Student: The target is a bacterial four helix bundle protein: MTFAFERLHVYQKSMSLADEVCRVTTAFPRGYWFLVDQLNRAVLSVVTNLAEGNGRFTAPDRKHFFGIARGSLHECVPLLDLAARQSLLDTAQHARLKADVEEIARMLSGLIRRMEKPLKGPATKR

The starting minibinder is: DDDDDDDDENDSLISISIEALRIWYNRVSRYASDSSIPSFLRRNFASMRRFLVRVIKRLEKRLQ

Tutor: The structures and all effects on binding come from prediction, so they are plausible estimates rather than measurements.

Student: Is binding predicted to be tighter or looser after D3I/F40T?

Tutor: Neither, really, so the starting design remains the running best. Binder position 3 has no lasting target contact with either residue. Phe40, in the binder's second helix, rests against target Trp33. Threonine gives that up, which suggests the contact is dispensable.

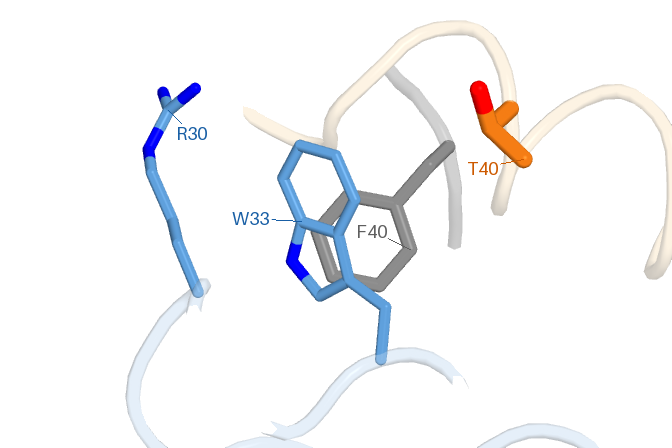
F40T near target Arg30 and Trp33, with the old side chain gray, the new one orange and target residues blue. Dashes in these pictures mark polar contacts in a single prediction; the discussion ignores those that don't recur across predictions.

Student: Would the D2N/N10Y/R62W variant lose grip on the target?

Tutor: Yes, its predicted grip loosens, and we drop it. Binder Asp2 has no stable contact, but Asn10 hydrogen-bonds to target Arg7, and binder Arg62 lies against target Gly55 and Phe57. Bulky rings may fit these sites poorly, though the variant has no reliable placement to check.

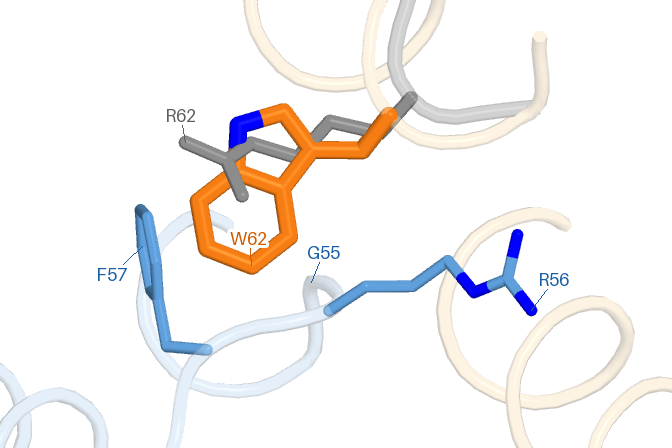
R62W, laid onto the earlier design's pose, near target Gly55, Arg56 and Phe57.

Student: Is S17D/V55I/R58Q tolerated without loss of affinity?

Tutor: No, predicted affinity falls, so it is set aside. Binder Ser17 sits against target Tyr11 and Ala51, Val55 touches target Thr48 and Glu52, and Arg58 forms a salt bridge with that glutamate. The new binding mode is uncertain, but burying an aspartate or losing the charge pair could each be costly.

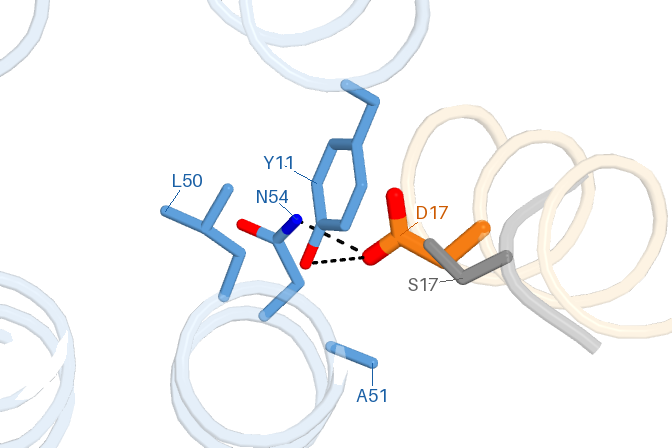
S17D among target Tyr11, Leu50, Ala51 and Asn54.

Student: Is the L13V variant worse at binding than the running best?

Tutor: No, it is predicted to be better and becomes the running best. Leu13, in the binder's first helix, touches target Ala4, Arg7 and Leu8. Valine keeps Ala4 and Leu8 but trades Arg7 for Asn54. Binder Ser17 also gains a hydrogen bond to Asn54, so the shorter side chain may let the helix settle more snugly.

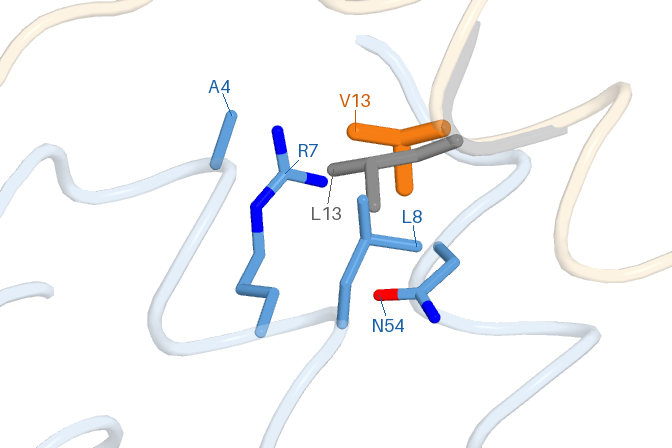
L13V beside target Ala4, Arg7, Leu8 and Asn54.

Student: Tighter or looser after I16P/V55G?

Tutor: Much looser, by prediction, and neither swap stays. Binder Ile16 covers target Leu8, while Val55 supplies nonpolar contact in the second helix. No dependable complex emerges. Proline interrupts helical hydrogen bonding and glycine makes a helix floppier, so both binder helices may suffer.

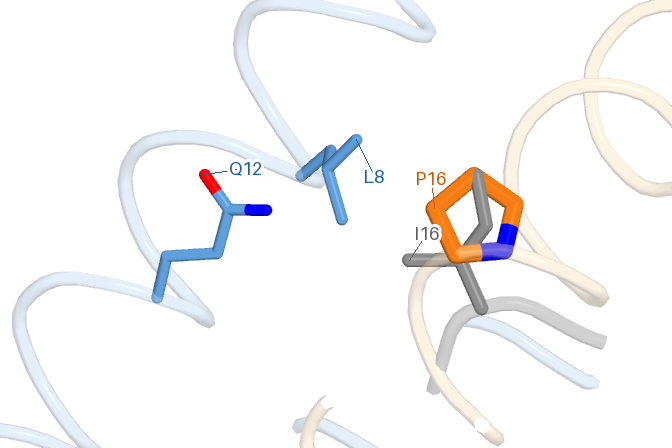
I16P near target Leu8 and Gln12.

Student: Would F40V/F45H cost the binder its grip?

Tutor: Yes, the modelled grip loosens sharply, so we discard it. The binder's rings had met target Trp33 from position 40, and target Cys22 and Thr26 from position 45. The variant's placement is unclear. Since Phe40 was replaceable earlier, I suspect the more polar histidine, though valine isn't cleared.

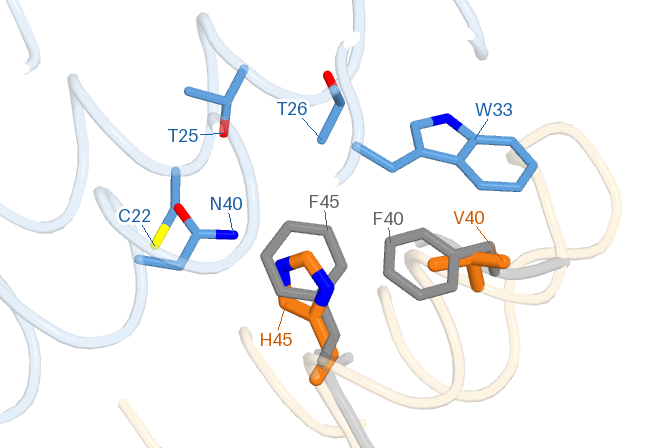
F45H and F40V near target Cys22, Thr26, Trp33 and Asn40.

Student: Can the binder take N10Q/S17T without losing affinity?

Tutor: Yes, predicted affinity even improves, and both carry forward. The longer Gln10 keeps the hydrogen bond to target Arg7, adds bonds to the target backbone at Asn54 and Arg56, and touches Phe57. Binder Thr17 preserves serine's hydrogen bonding with target Tyr11 and Asn54, while fitting against Ala51 and Asn54, plausibly through its extra methyl. Either swap could be responsible.

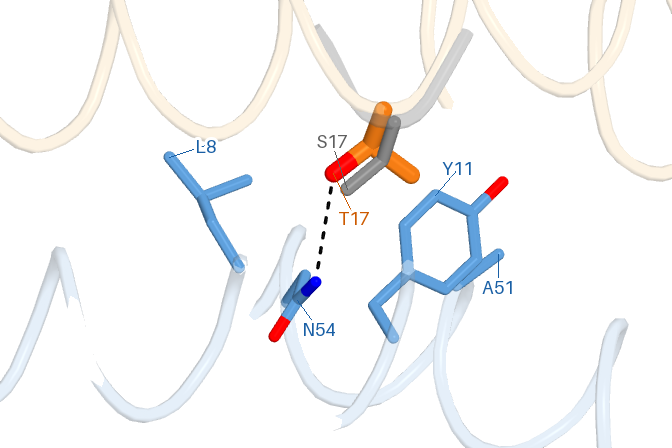
S17T among target Leu8, Tyr11, Ala51 and Asn54.

Student: Does D5M/Q10V/R58H bind worse than the running best?

Tutor: Yes, far worse in the prediction, and it is dropped. The swaps remove the binder groups behind Asp5's salt bridge to target Arg7, Gln10's hydrogen bonds and Arg58's salt bridge to target Glu52. With no trustworthy pose, I can't divide the blame.

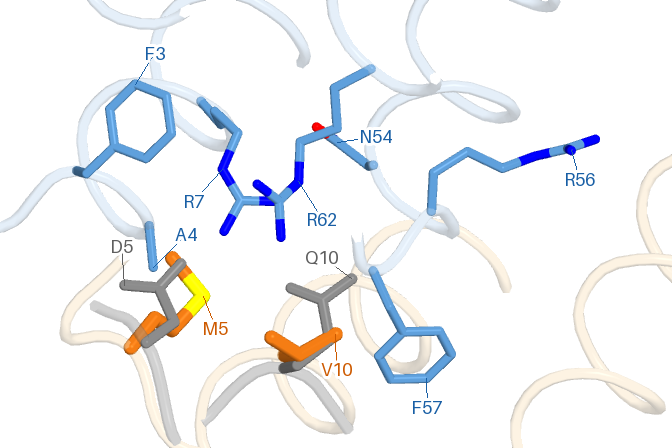
Q10V and D5M, laid onto the earlier design's pose, near target Arg7, Asn54, Arg56 and Phe57.

Student: Is binding tighter or looser with D3F/T17L/R62Y?

Tutor: It is predicted to be much looser, so the running best stands. Binder position 3 still makes no lasting contact. Leu17 reaches target Leu8 but loses threonine's hydrogen bonds, and Tyr62 loses arginine's bond to the backbone of target Gly55. Binder Gln10, Val13 and Ile14 also shed contacts, perhaps because the added bulk displaces the first helix.

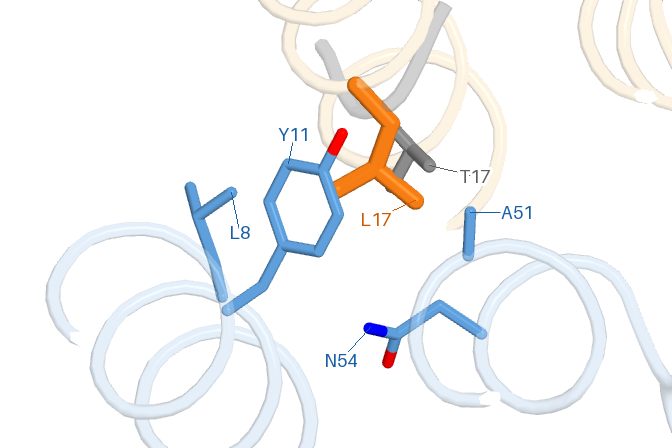
T17L among target Leu8, Tyr11, Ala51 and Asn54.

Student: If the W24F variant were made, would it lose grip?

Tutor: No, its grip is expected to tighten, and we keep it. Binder Trp24 occupies a nonpolar patch of target Met15, Ala18, Leu44 and Val47. Phenylalanine lets go of Leu44 but picks up Asp19 and Cys22. Binder Leu21 and Tyr31 gain contacts too, although Thr17 loses its backbone hydrogen bond to target Tyr11. The smaller ring probably seats better.

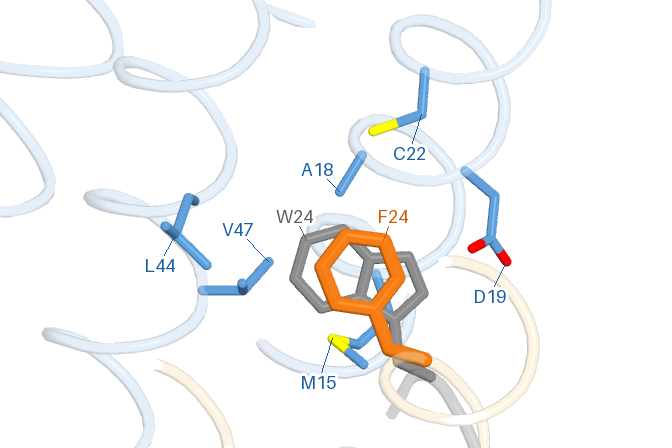
W24F against target Met15, Ala18, Asp19, Cys22, Leu44 and Val47.

Student: Is V28R tolerated with affinity intact?

Tutor: No, computed affinity drops steeply, and valine stays. Binder Val28 has no steady contact, whereas arginine forms a salt bridge with target Asp19 and touches Cys22. Meanwhile, binder Phe24 loses Cys22, and Asn44 loses its hydrogen bond to target Asn40. The arginine may crowd a well-fitted region, at a cost its charge pair cannot repay.

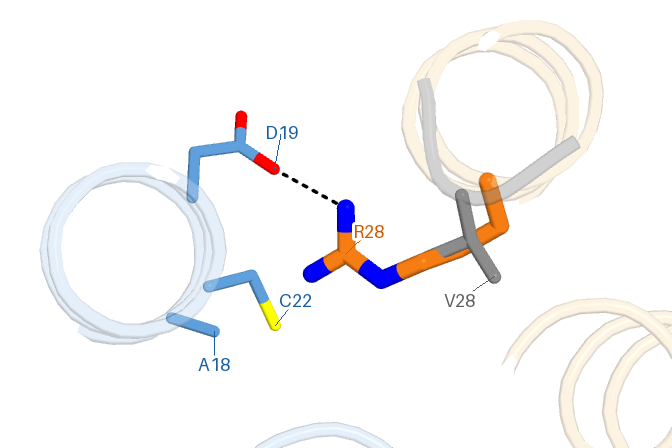
V28R beside target Ala18, Asp19 and Cys22.

Student: Is D2G a worse binder than the running best?

Tutor: No, it is predicted to be equivalent, and we don't adopt it. Binder Asp2 only grazes target Thr2, and glycine has no regular partner, so there seems little to lose.

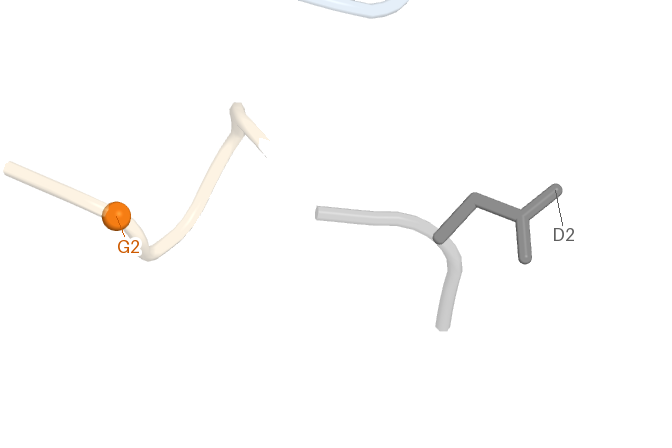
D2G, with the old binder laid onto the new pose and no target residue close enough to draw.

Student: Tighter or looser after R62K?

Tutor: Neither, in the prediction, so arginine stays. Binder Lys62 still touches target Gly55 but lacks the hydrogen bond to its backbone, which apparently matters little. Both side chains leave a positive charge near target Arg56.

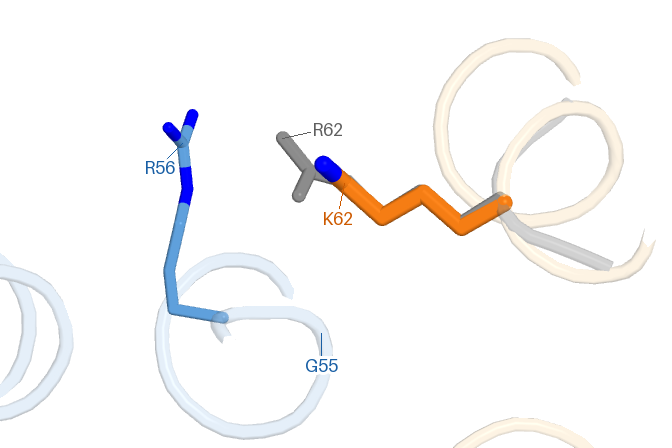
R62K near target Gly55 and Arg56.

Student: Would R58Y weaken the binder's hold?

Tutor: Yes, the predicted hold weakens greatly, and we reject it. Binder Arg58 lies along target Glu52 and pairs with its charge. Tyrosine abandons that for a hydrogen bond to target Arg56. This lone swap suggests the salt bridge matters, consistent with the earlier losses involving glutamine and histidine here.

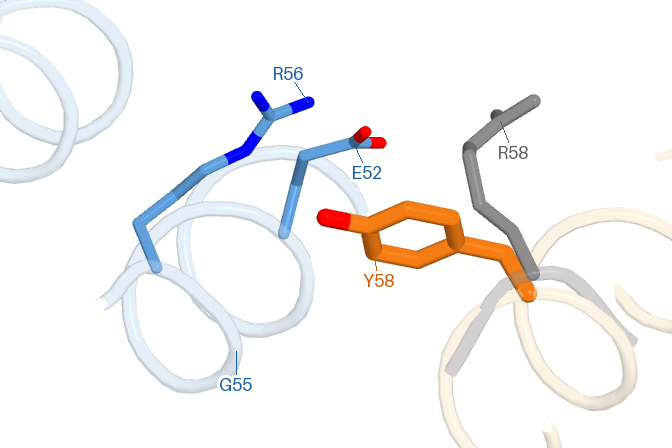
R58Y near target Glu52, Gly55 and Arg56.

Student: Is A20G/R27K/L41T tolerated without loss of affinity?

Tutor: Yes, modelled affinity rises, making this the running best. Binder Gly20 only brushes target Tyr11 and Met15, which alanine leaned on. Lys27 keeps the salt bridge to target Asp19, and Thr41 keeps the contact with target Val36. Binder Thr17 and Leu21 gain hydrogen bonds with Tyr11 involving the backbone. Removing a methyl may allow a closer approach, but no single swap can claim the gain.

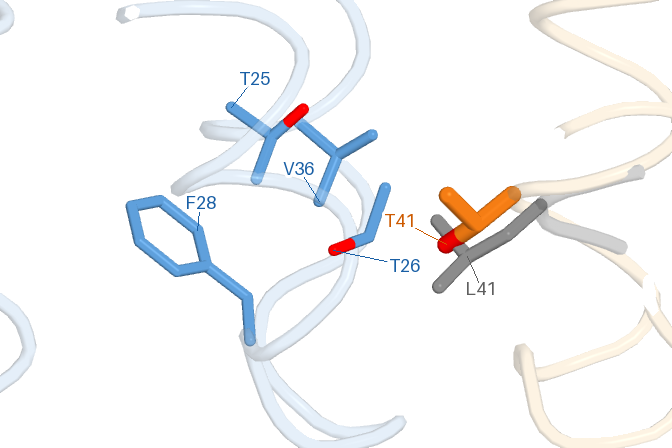
L41T near target Thr25, Thr26, Phe28 and Val36.

Student: Does F51E/R62K bind worse than the running best?

Tutor: No, the prediction is about equal, so neither is kept. Binder Glu51 retains phenylalanine's contact with target Leu44 but loses Thr48, and Lys62 stays against target Gly55. These contacts don't explain why replacing a ring with a charge costs so little.

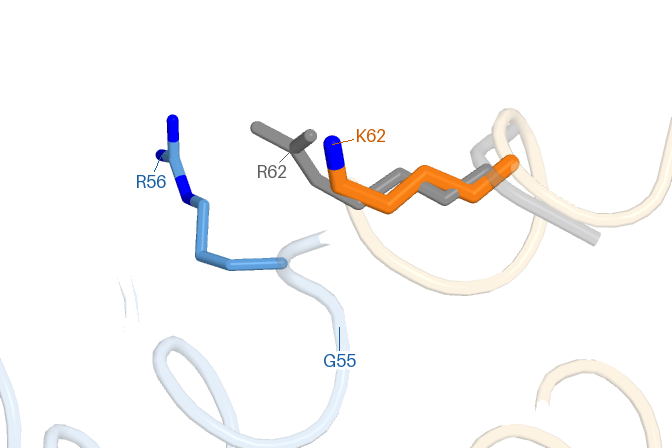
R62K beside target Gly55 and Arg56.

Student: Which design is best overall?

Tutor: The one carrying L13V, N10Q/S17T, W24F and A20G/R27K/L41T, predicted to bind far better than the start: DDDDDDDDEQDSVISITIEGLRIFYNKVSRYASDSSIPSFTRRNFASMRRFLVRVIKRLEKRLQ

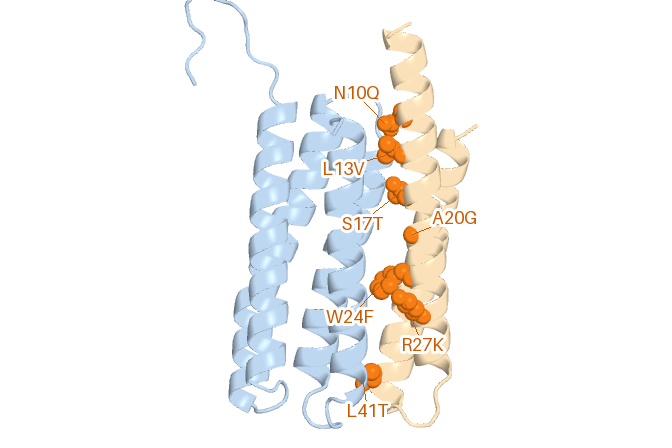
The final complex, with the target pale blue, the binder pale orange and side chains that differ from the start as orange spheres.

Student: What does this target want from a binder?

Tutor: The predictions favor a close fit with modest side chains. In the binder's first helix, that means glutamine at 10 to bond with target Arg7 and the backbone around Asn54, valine at 13, a small hydroxyl-bearing residue at 17 beside target Tyr11, and phenylalanine at 24 on the patch around target Met15 and Val47. A positive charge at 27 complements target Asp19.

In the second helix, they favor Arg58 opposite target Glu52 and nonpolar residues at 45 and 55, although those two were changed only alongside others. Binder positions 2, 3, 40 and 51 look more forgiving, and 62 accepts lysine.

They disfavor arginine at 28 and tyrosine at 58, despite the new contacts each makes. Combined swaps also caution against helix breakers at 16 and 55, bulk or charge at 17, and aromatic rings at 10 and 62.